# Shaping a nanobody against a DUF2188 domain

How does a nanobody grip a small protein whose surface mixes charge, polar groups and scattered hydrocarbon? The site on this DUF2188 domain-containing protein from Verrucomicrobiota spanned a helix and nearby loops and strands, and any polar group buried there would need a partner to replace its water. Structures and changes in binding were all computed, not measured.

Target sequence: MTTLIEIRPHRGGWQCYEGKGVAPYFIEADAKGSAIDYATNRMKGRTGEIRVYDAAGAIERTIAFDGCR

Starting nanobody: QVQLQESGGGLVQAGGSLRLSCAASGRTSSILKMGWFRQAPGKEREFVAAIRWYSGSTKYVDSVKGRFTISRDNSKNTVYLEMNSLKPEDTAVYYCGAQVDFTPFNSRPENYDYWGQGTQVTVSS

The predicted pose of the binder on its target:
């Protein structure tokens, strides 16, 4: 099973989504970094990817995880 | 477990430059943040710079802003500290640290889980 976490800009902050569910929203200083750290920590021991989107809705970055490590 | 190994320290004249490296090995996929600290004789270990491993966001102590640059190469599991315009007051043992837990992105040494053994930087006047 693979886990997908999406991180999108939203109303001055950064919103995480996991599968069909809504995950935490970050609005503090460096909200994008906090969202990526949250998603990365959640991916420990899992297989999947994190997709980070830009303001235009395009994928800016994908971070892949191999749960075997 | 994560192992950290610093290199690149040495003796340099004031105004000079050095580049420190910190290579990480072991369970490097668990690293969330890396940082540089320094300790001069008779002083507490002091925050210098930190970087979020995946996002690349950086943080610096005010005294090094504009002179030092922290960077990373995730393909080599290595963090760098490029030190320019060095001053005698930059003289210290420089330590690399790594955070593997989701904690606030701050300058507190107690939030770093693994440490290297340090590398000496000496800046002569």
């Amino acid at each position: 099973m693979t886990t997908l976490i999406e991180i999108r800009p939203h109303r001055g902050g950064w919103q995480c989504y996991e599968g069909k569910g809504v995950a935490p929203y970050f609005i503090e200083a460096d909200a994008k970094g906090s969202a990526i750290d949250y998603a990365t920590n959640r991916m420990k021991g899992r297989t999947g990817e994190i997709r980070v989107y830009d303001a235009a809705g395009a994928i800016e970055r994908t971070i892949a995880f191999d749960g075997c490590r | 477990q994560v192992q950290l190994q610093e290199s690149g320290g040495g003796l340099v004249q004031a105004g000079g430059s050095l580049r420190l490296s910190c290579a990480a090995s072991g369970r490097t996929s668990s690293i969330l943040k890396m940082g540089w600290f320094r300790q001069a004789p008779g002083k507490e270990r002091e925050f210098v710079a930190a970087i979020r491993w995946y996002s690349g966001s950086t943080k610096y102590v005010d005294s090094v802003k504009g002179r030092f640059t922290i960077s990373r190469d995730n393909s080599k599991n290595t963090v760098y500290l490029e030190m320019n315009s060095l001053k005698p007051e930059d003289t210290a043992v420089y330590y690399c640290g790594a955070q593997v837990d989701f904690t606030p992105f701050n300058s507190r040494p107690e939030n770093y889980d693994y440490w290297g053994q340090g590398t000496q930087v000496t800046v002569s006047s």

Numbering ran sequentially along each chain, rather than by an antibody scheme. Each design was made from, and compared with, the best so far: the parent sequence.

## p.Ser30Asp

The CDR1 replacement p.Ser30Asp gave a better predicted binder and became the parent sequence. The starting nanobody had no reliable docking geometry, whereas its new Asp30 lay against target Lys44, with a backbone hydrogen bond between them. Opposite charges may have helped, although no salt bridge appeared.

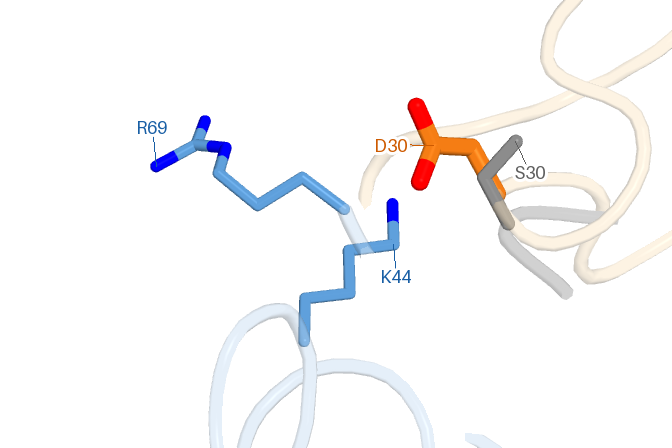
Close-up of p.Ser30Asp with target Lys44 and Arg69, showing the old side chain in gray, the new in orange and target residues in blue. Dashes in these pictures mark polar contacts in a single prediction; the description keeps to bonds found in a majority of the models.

## p.Arg52Lys, p.Tyr54Phe and p.Ser57Leu

Together these CDR2 replacements caused a large predicted loss, leaving no dependable pose. Arg52 had formed salt bridges with target Asp30 and Asp37 and a hydrogen bond to Ser34, a spread that lysine's single amine could hardly cover. However, Tyr54 had touched target Thr40 and Ser57 had hydrogen-bonded to target Asp30, so the cause remained uncertain.

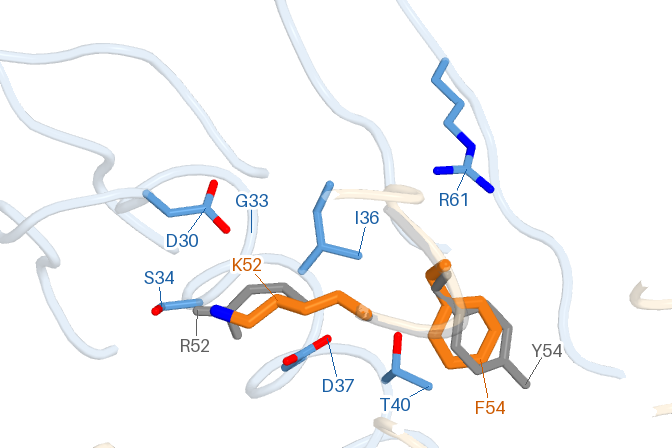
p.Arg52Lys and p.Tyr54Phe overlaid on the parent pose, with target Asp30, Ser34, Asp37 and Thr40.

## p.Ser29Gly, p.Lys33Arg and p.Asp101Glu

This design left predicted affinity essentially unchanged and was not kept. In CDR1, Arg33 made a salt bridge with target Asp37, which Lys33 had only brushed. Positions 29 and 101 stayed marginal, grazing target Arg69 and Lys44 respectively. An added ion pair thus brought no net benefit in this combination.

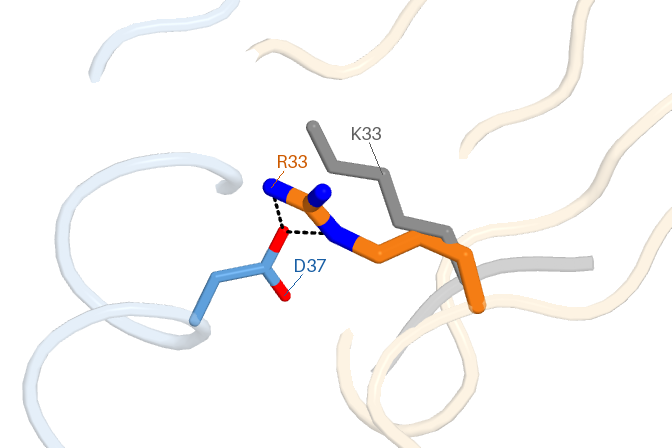
p.Lys33Arg beside target Asp37.

## p.Phe102Tyr

In CDR3, p.Phe102Tyr made a poorer predicted binder. Phe102 had nestled against target Phe26, Asp37, Tyr38 and Asn41; tyrosine kept the helix contacts but lost Phe26. Its hydroxyl probably fitted badly near that nonpolar ring.

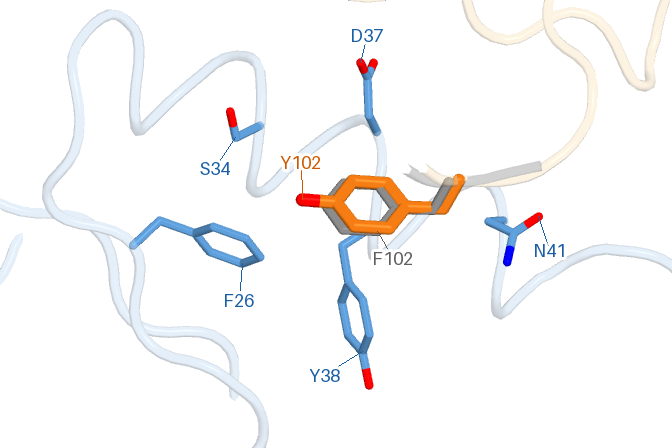
p.Phe102Tyr among target Phe26, Asp37, Tyr38 and Asn41.

## p.Ser29Tyr, p.Tyr54Ile and p.Gln99Asn

These replacements produced a predicted gain, and all entered the parent sequence. Ile54 preserved tyrosine's contact with target Thr40 and backbone hydrogen bond to Arg61, while also reaching Ile36, a natural partner for a branched hydrocarbon. Neither Tyr29 nor Asn99 engaged the target consistently. Better packing at 54 was a plausible explanation, though it was not isolated.

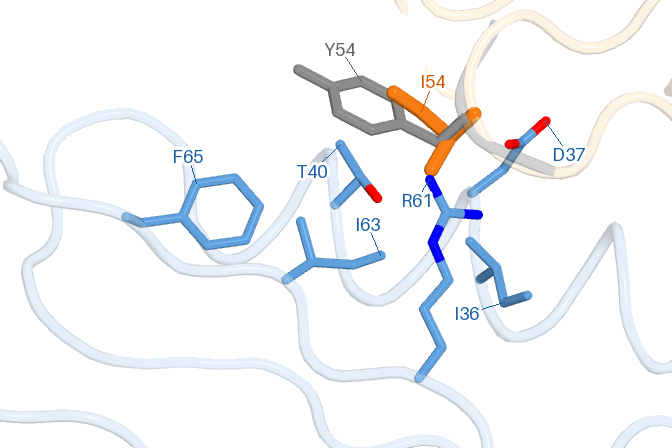
p.Tyr54Ile with target Ile36, Thr40 and Arg61.

## p.Ile54Phe, p.Val100Pro and p.Phe102Glu

This combination was expected to reduce affinity sharply, and no convincing complex emerged. Proline could have distorted the CDR3 backbone where Val100 had hydrogen-bonded to target Lys44. Glutamate exchanged the ring at 102 for a negative charge near target Asp37, and phenylalanine altered the shape facing Ile36. Any of these might have contributed.

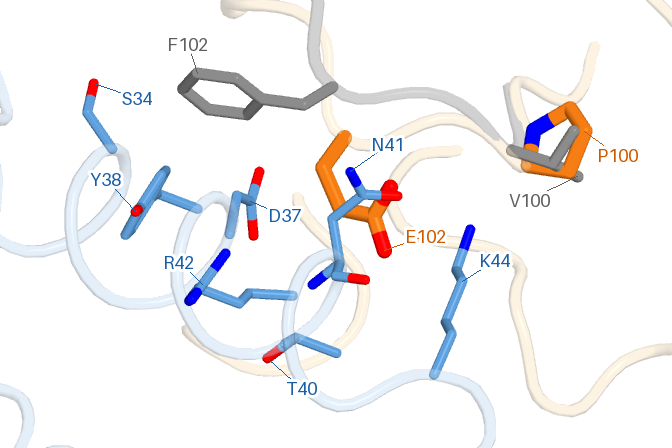
p.Phe102Glu and p.Val100Pro superposed on the parent pose, with target Asp37, Tyr38, Asn41 and Lys44.

## p.Phe102Tyr in the newer parent

Here p.Phe102Tyr again brought a predicted loss. The ring once more stayed against target Asp37, Tyr38 and Asn41 but parted from Phe26. The same result in another background strengthened the case against a hydroxyl here.

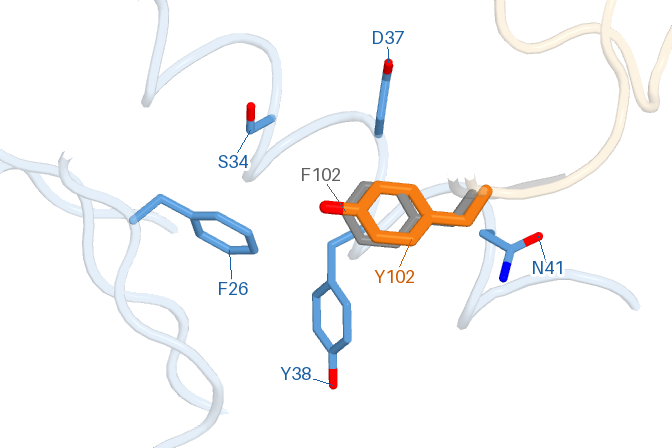
p.Phe102Tyr with target Phe26, Ser34 and Tyr38.

## p.Leu32Ile, p.Arg52Pro and p.Ser57Val

The result was a much poorer predicted binder with no settled orientation. Proline could not reproduce Arg52's salt bridges, nor valine Ser57's hydrogen bond to target Asp30. Isoleucine also moved the branch point of a CDR1 side chain that had rested on target Thr40 and Asn41. Their effects could not be separated.

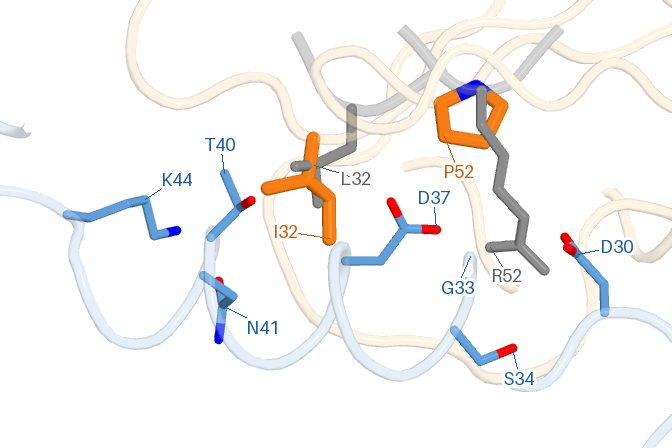
p.Arg52Pro and p.Leu32Ile with target Asp30, Asp37, Thr40 and Asn41.

## p.Asp30Glu, p.Leu32Gln and p.Arg52His

A large predicted loss followed these replacements, and docking became unreliable. Histidine, shorter and mostly neutral, seemed unlikely to span the target's aspartates as Arg52 had. Glutamine made the contact with target Thr40 and Asn41 polar, while glutamate lengthened the residue beside Lys44.

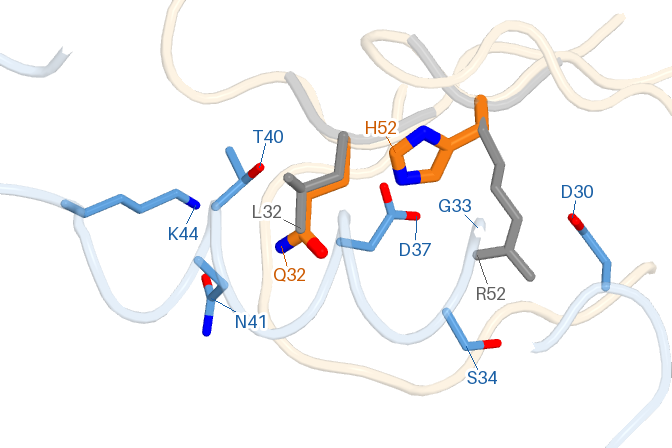
p.Arg52His and p.Leu32Gln placed on the parent pose, with target Asp30, Asp37, Thr40 and Asn41.

## p.Phe102Asp

On its own, p.Phe102Asp was expected to reduce affinity greatly, with no credible pose remaining. Aspartate removed the surface that had met target Phe26 and Tyr38 and probably repelled Asp37. This isolated position 102 as critical in the models.

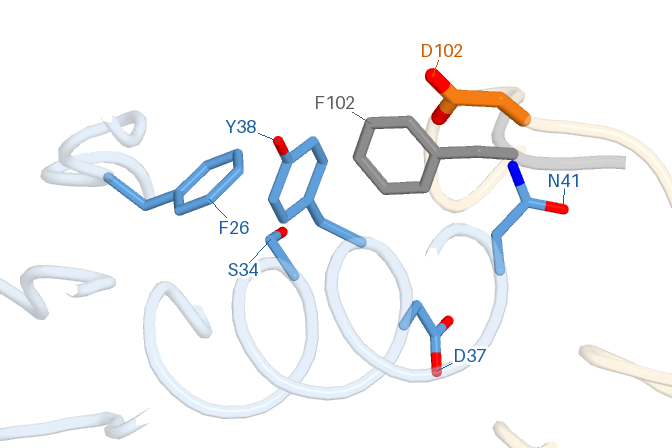
p.Phe102Asp overlaid on the parent pose, with target Phe26, Asp37 and Tyr38.

## p.Ser55Arg, p.Ser57Ala and p.Phe102Trp

This design was a far poorer predicted binder and lacked a defined binding mode. Tryptophan may have been too large for Phe102's niche. Equally, arginine introduced bulk and positive charge where Ser55 had skimmed target Gly33, Ile36 and Arg61, and alanine removed the hydroxyl directed at target Asp30.

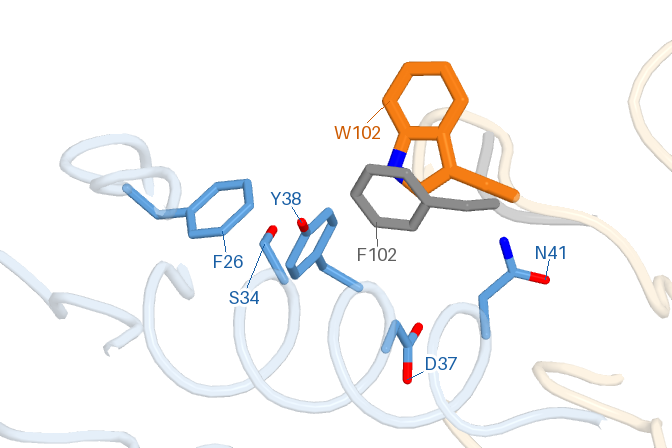
p.Phe102Trp superposed on the parent pose, with target Phe26, Tyr38 and Asn41.

## p.Leu32Asp, p.Ser57Gly and p.Phe105Tyr

These replacements led to a severe predicted loss and an unresolved pose. A carboxylate was presumably a poor substitute for leucine against target Thr40 and Asn41, and glycine lacked Ser57's hydrogen-bonding side chain. Phe105, in CDR3, had made only glancing contact with target Asp30, making it a less obvious cause.

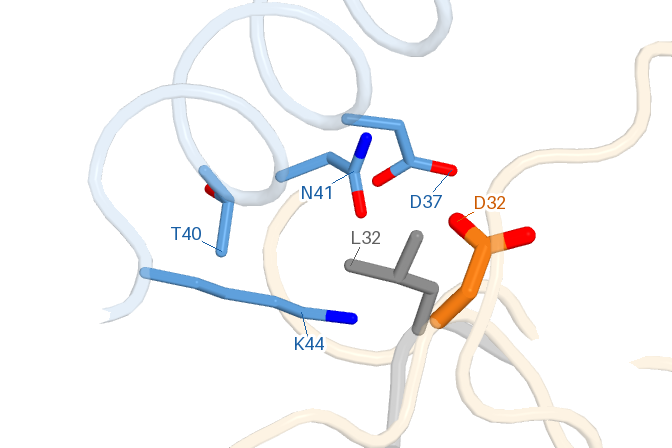
p.Leu32Asp placed on the parent pose, with target Asp37, Thr40 and Asn41.

## p.Ser57Tyr

Alone, p.Ser57Tyr was expected to reduce affinity, though the complex held. The ring leaned on target Asp30 in place of serine's hydrogen bond. Arg52 gained packing against target Ser34, but the nanobody's own Asp30 lost its backbone bond to Lys44, suggesting that the added bulk shifted the whole fit.

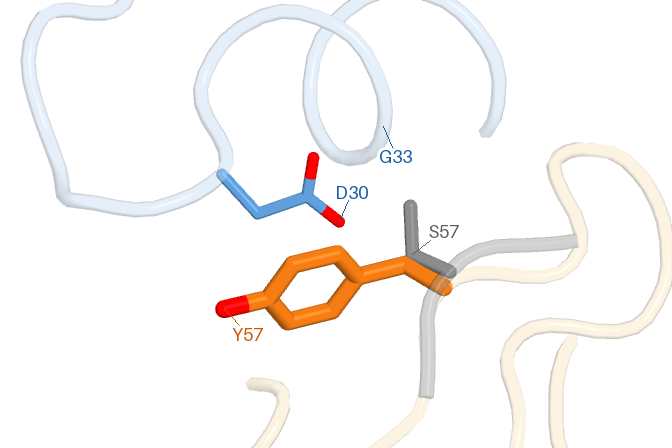
p.Ser57Tyr beside target Asp30 and Gly33.

## p.Leu32Ala

Trimming the side chain with p.Leu32Ala caused a large predicted loss, and the pose was no longer trustworthy. A methyl group probably could not reach target Thr40 and Asn41. Although both are polar, they offer carbon surfaces that leucine had covered.

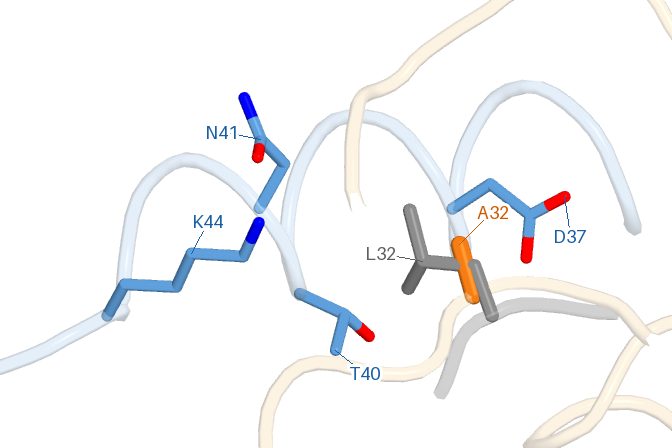
p.Leu32Ala with target Thr40 and Asn41.

## p.Leu32Tyr

The bulkier p.Leu32Tyr also gave a much poorer predicted binder without a reliable pose. A rigid phenol may have crowded target Thr40 and Asn41. Taken with alanine, this suggested that the space required leucine's particular size and shape.

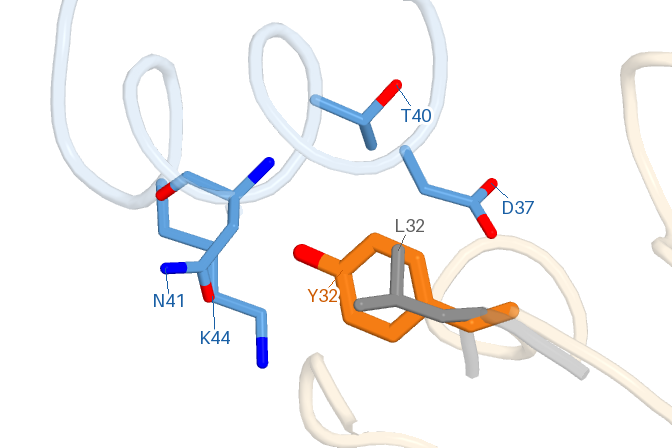
p.Leu32Tyr with target Thr40, Asn41 and Lys44.

## p.Asp30Gly

With p.Asp30Gly, predicted affinity stayed about level, and the parent sequence retained aspartate. Glycine gave up the packing against target Lys44 but kept the backbone hydrogen bond, so negative charge appeared dispensable. Aspartate and glycine may both have allowed a loop shape that serine disfavored, although the contacts did not establish this.

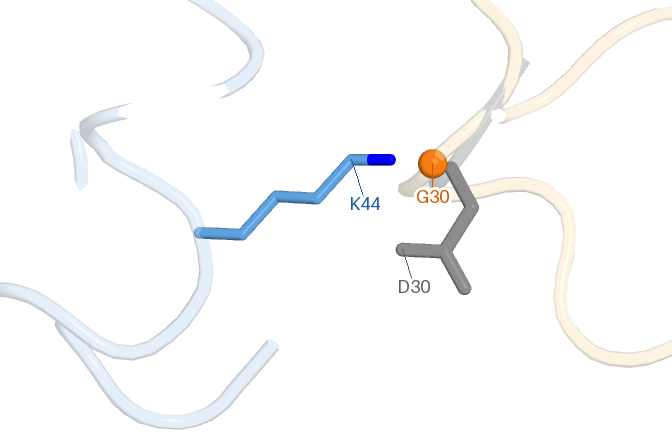
p.Asp30Gly beside target Lys44.

## p.Arg52Gly, p.Phe102Lys and p.Phe105Tyr

This combination was expected to reduce affinity drastically and yielded no clear docking geometry. Glycine deleted the side chain bridging target Asp30 and Asp37, while lysine removed the ring against Phe26 and Tyr38. With both disturbed, little could be inferred about Tyr105.

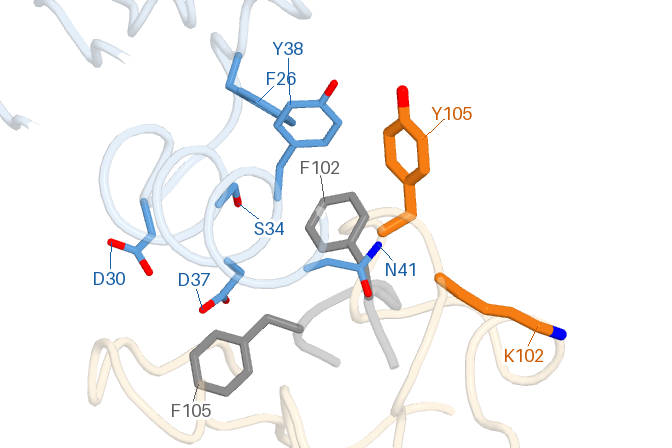
p.Phe102Lys and p.Phe105Tyr with target Phe26, Asp30, Asp37 and Tyr38.

## p.Trp53Leu, p.Asn106Phe and p.Ser107Asp

These replacements made a far better predicted binder, which became the parent sequence. In CDR3, Phe106 packed against target Asp30, where asparagine had made no lasting contact, and Phe102 now also met target Ser34. Positions 53 and 107 had no persistent partner before or after. The new ring may have extended the interface, but indirect effects of Leu53 or Asp107 on loop shape could have mattered too.

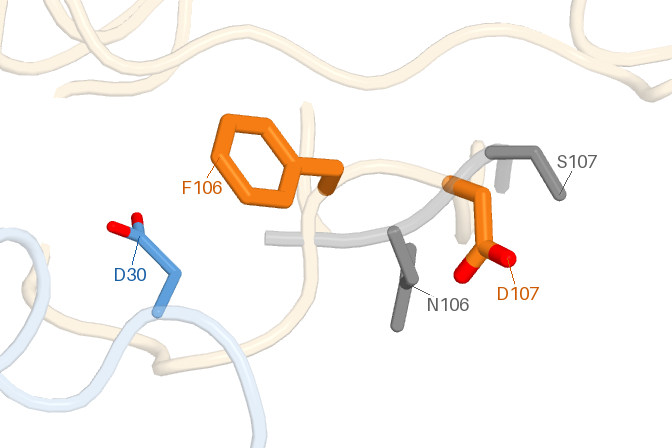
p.Asn106Phe and p.Ser107Asp with target Asp30.

## p.Leu32Glu, p.Ile54Leu and p.Asp101Glu

This design suffered a large predicted loss and had no secure pose. A charge in Leu32's place against target Thr40 and Asn41 was the likeliest cause, given that position's sensitivity. Leucine might also have disturbed Ile54's fit against target Ile36, whereas Asp101 had lacked a stable contact.

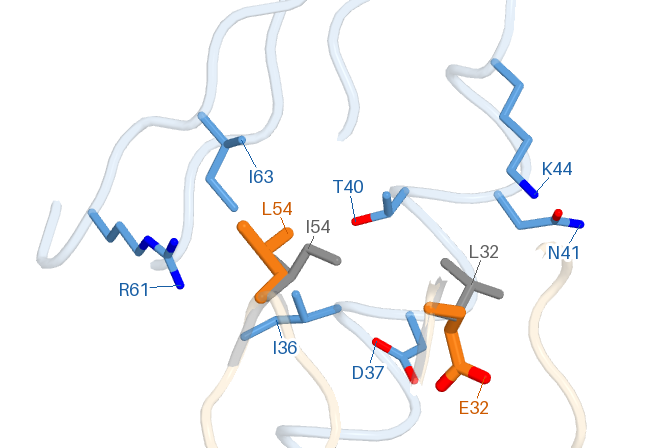
p.Ile54Leu and p.Leu32Glu overlaid on the parent pose, with target Ile36, Thr40 and Asn41.

## The resulting nanobody

The best design carried p.Ser29Tyr, p.Ser30Asp, p.Trp53Leu, p.Tyr54Ile, p.Gln99Asn, p.Asn106Phe and p.Ser107Asp. It was a far better predicted binder than the start, with a confidently modelled interface. In this complex, Tyr29 also lay against target Arg69 with a backbone hydrogen bond, and Ser55 packed against target Ile36.

Final sequence: QVQLQESGGGLVQAGGSLRLSCAASGRTYDILKMGWFRQAPGKEREFVAAIRLISGSTKYVDSVKGRFTISRDNSKNTVYLEMNSLKPEDTAVYYCGANVDFTPFFDRPENYDYWGQGTQVTVSS

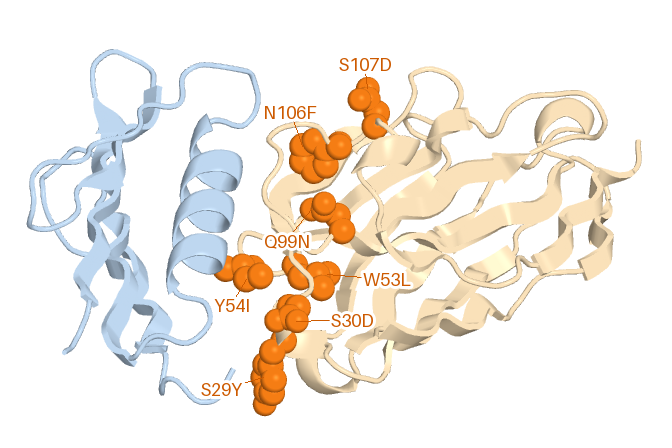
The whole final complex, with the target pale blue, the nanobody pale orange and side chains differing from the start as orange spheres.

## What the predictions favored

The clearest preferences were for closely fitting nonpolar side chains on the target helix: leucine at nanobody position 32 against Thr40 and Asn41, and phenylalanine at 102 against Tyr38 and the nearby Phe26. Shrinking or enlarging the former, or giving the latter a hydroxyl or negative charge, was disfavored.

Around the target's Asp30, the models favored Arg52, which also bridged to Asp37, and a small hydrogen-bonding residue at 57 over a bulky ring. Every design lacking Arg52 lost its pose, although that position was never changed alone. Ile54 against target Ile36 and Phe106 against target Asp30 accompanied predicted gains, likewise only in combinations.

Backbone hydrogen bonds from nanobody positions 30 and 100 to target Lys44, 54 to Arg61 and 29 to Arg69 completed the interface. The predictions favored preserving this geometry and adding nonpolar contact around it, and gave little support to simply adding salt bridges.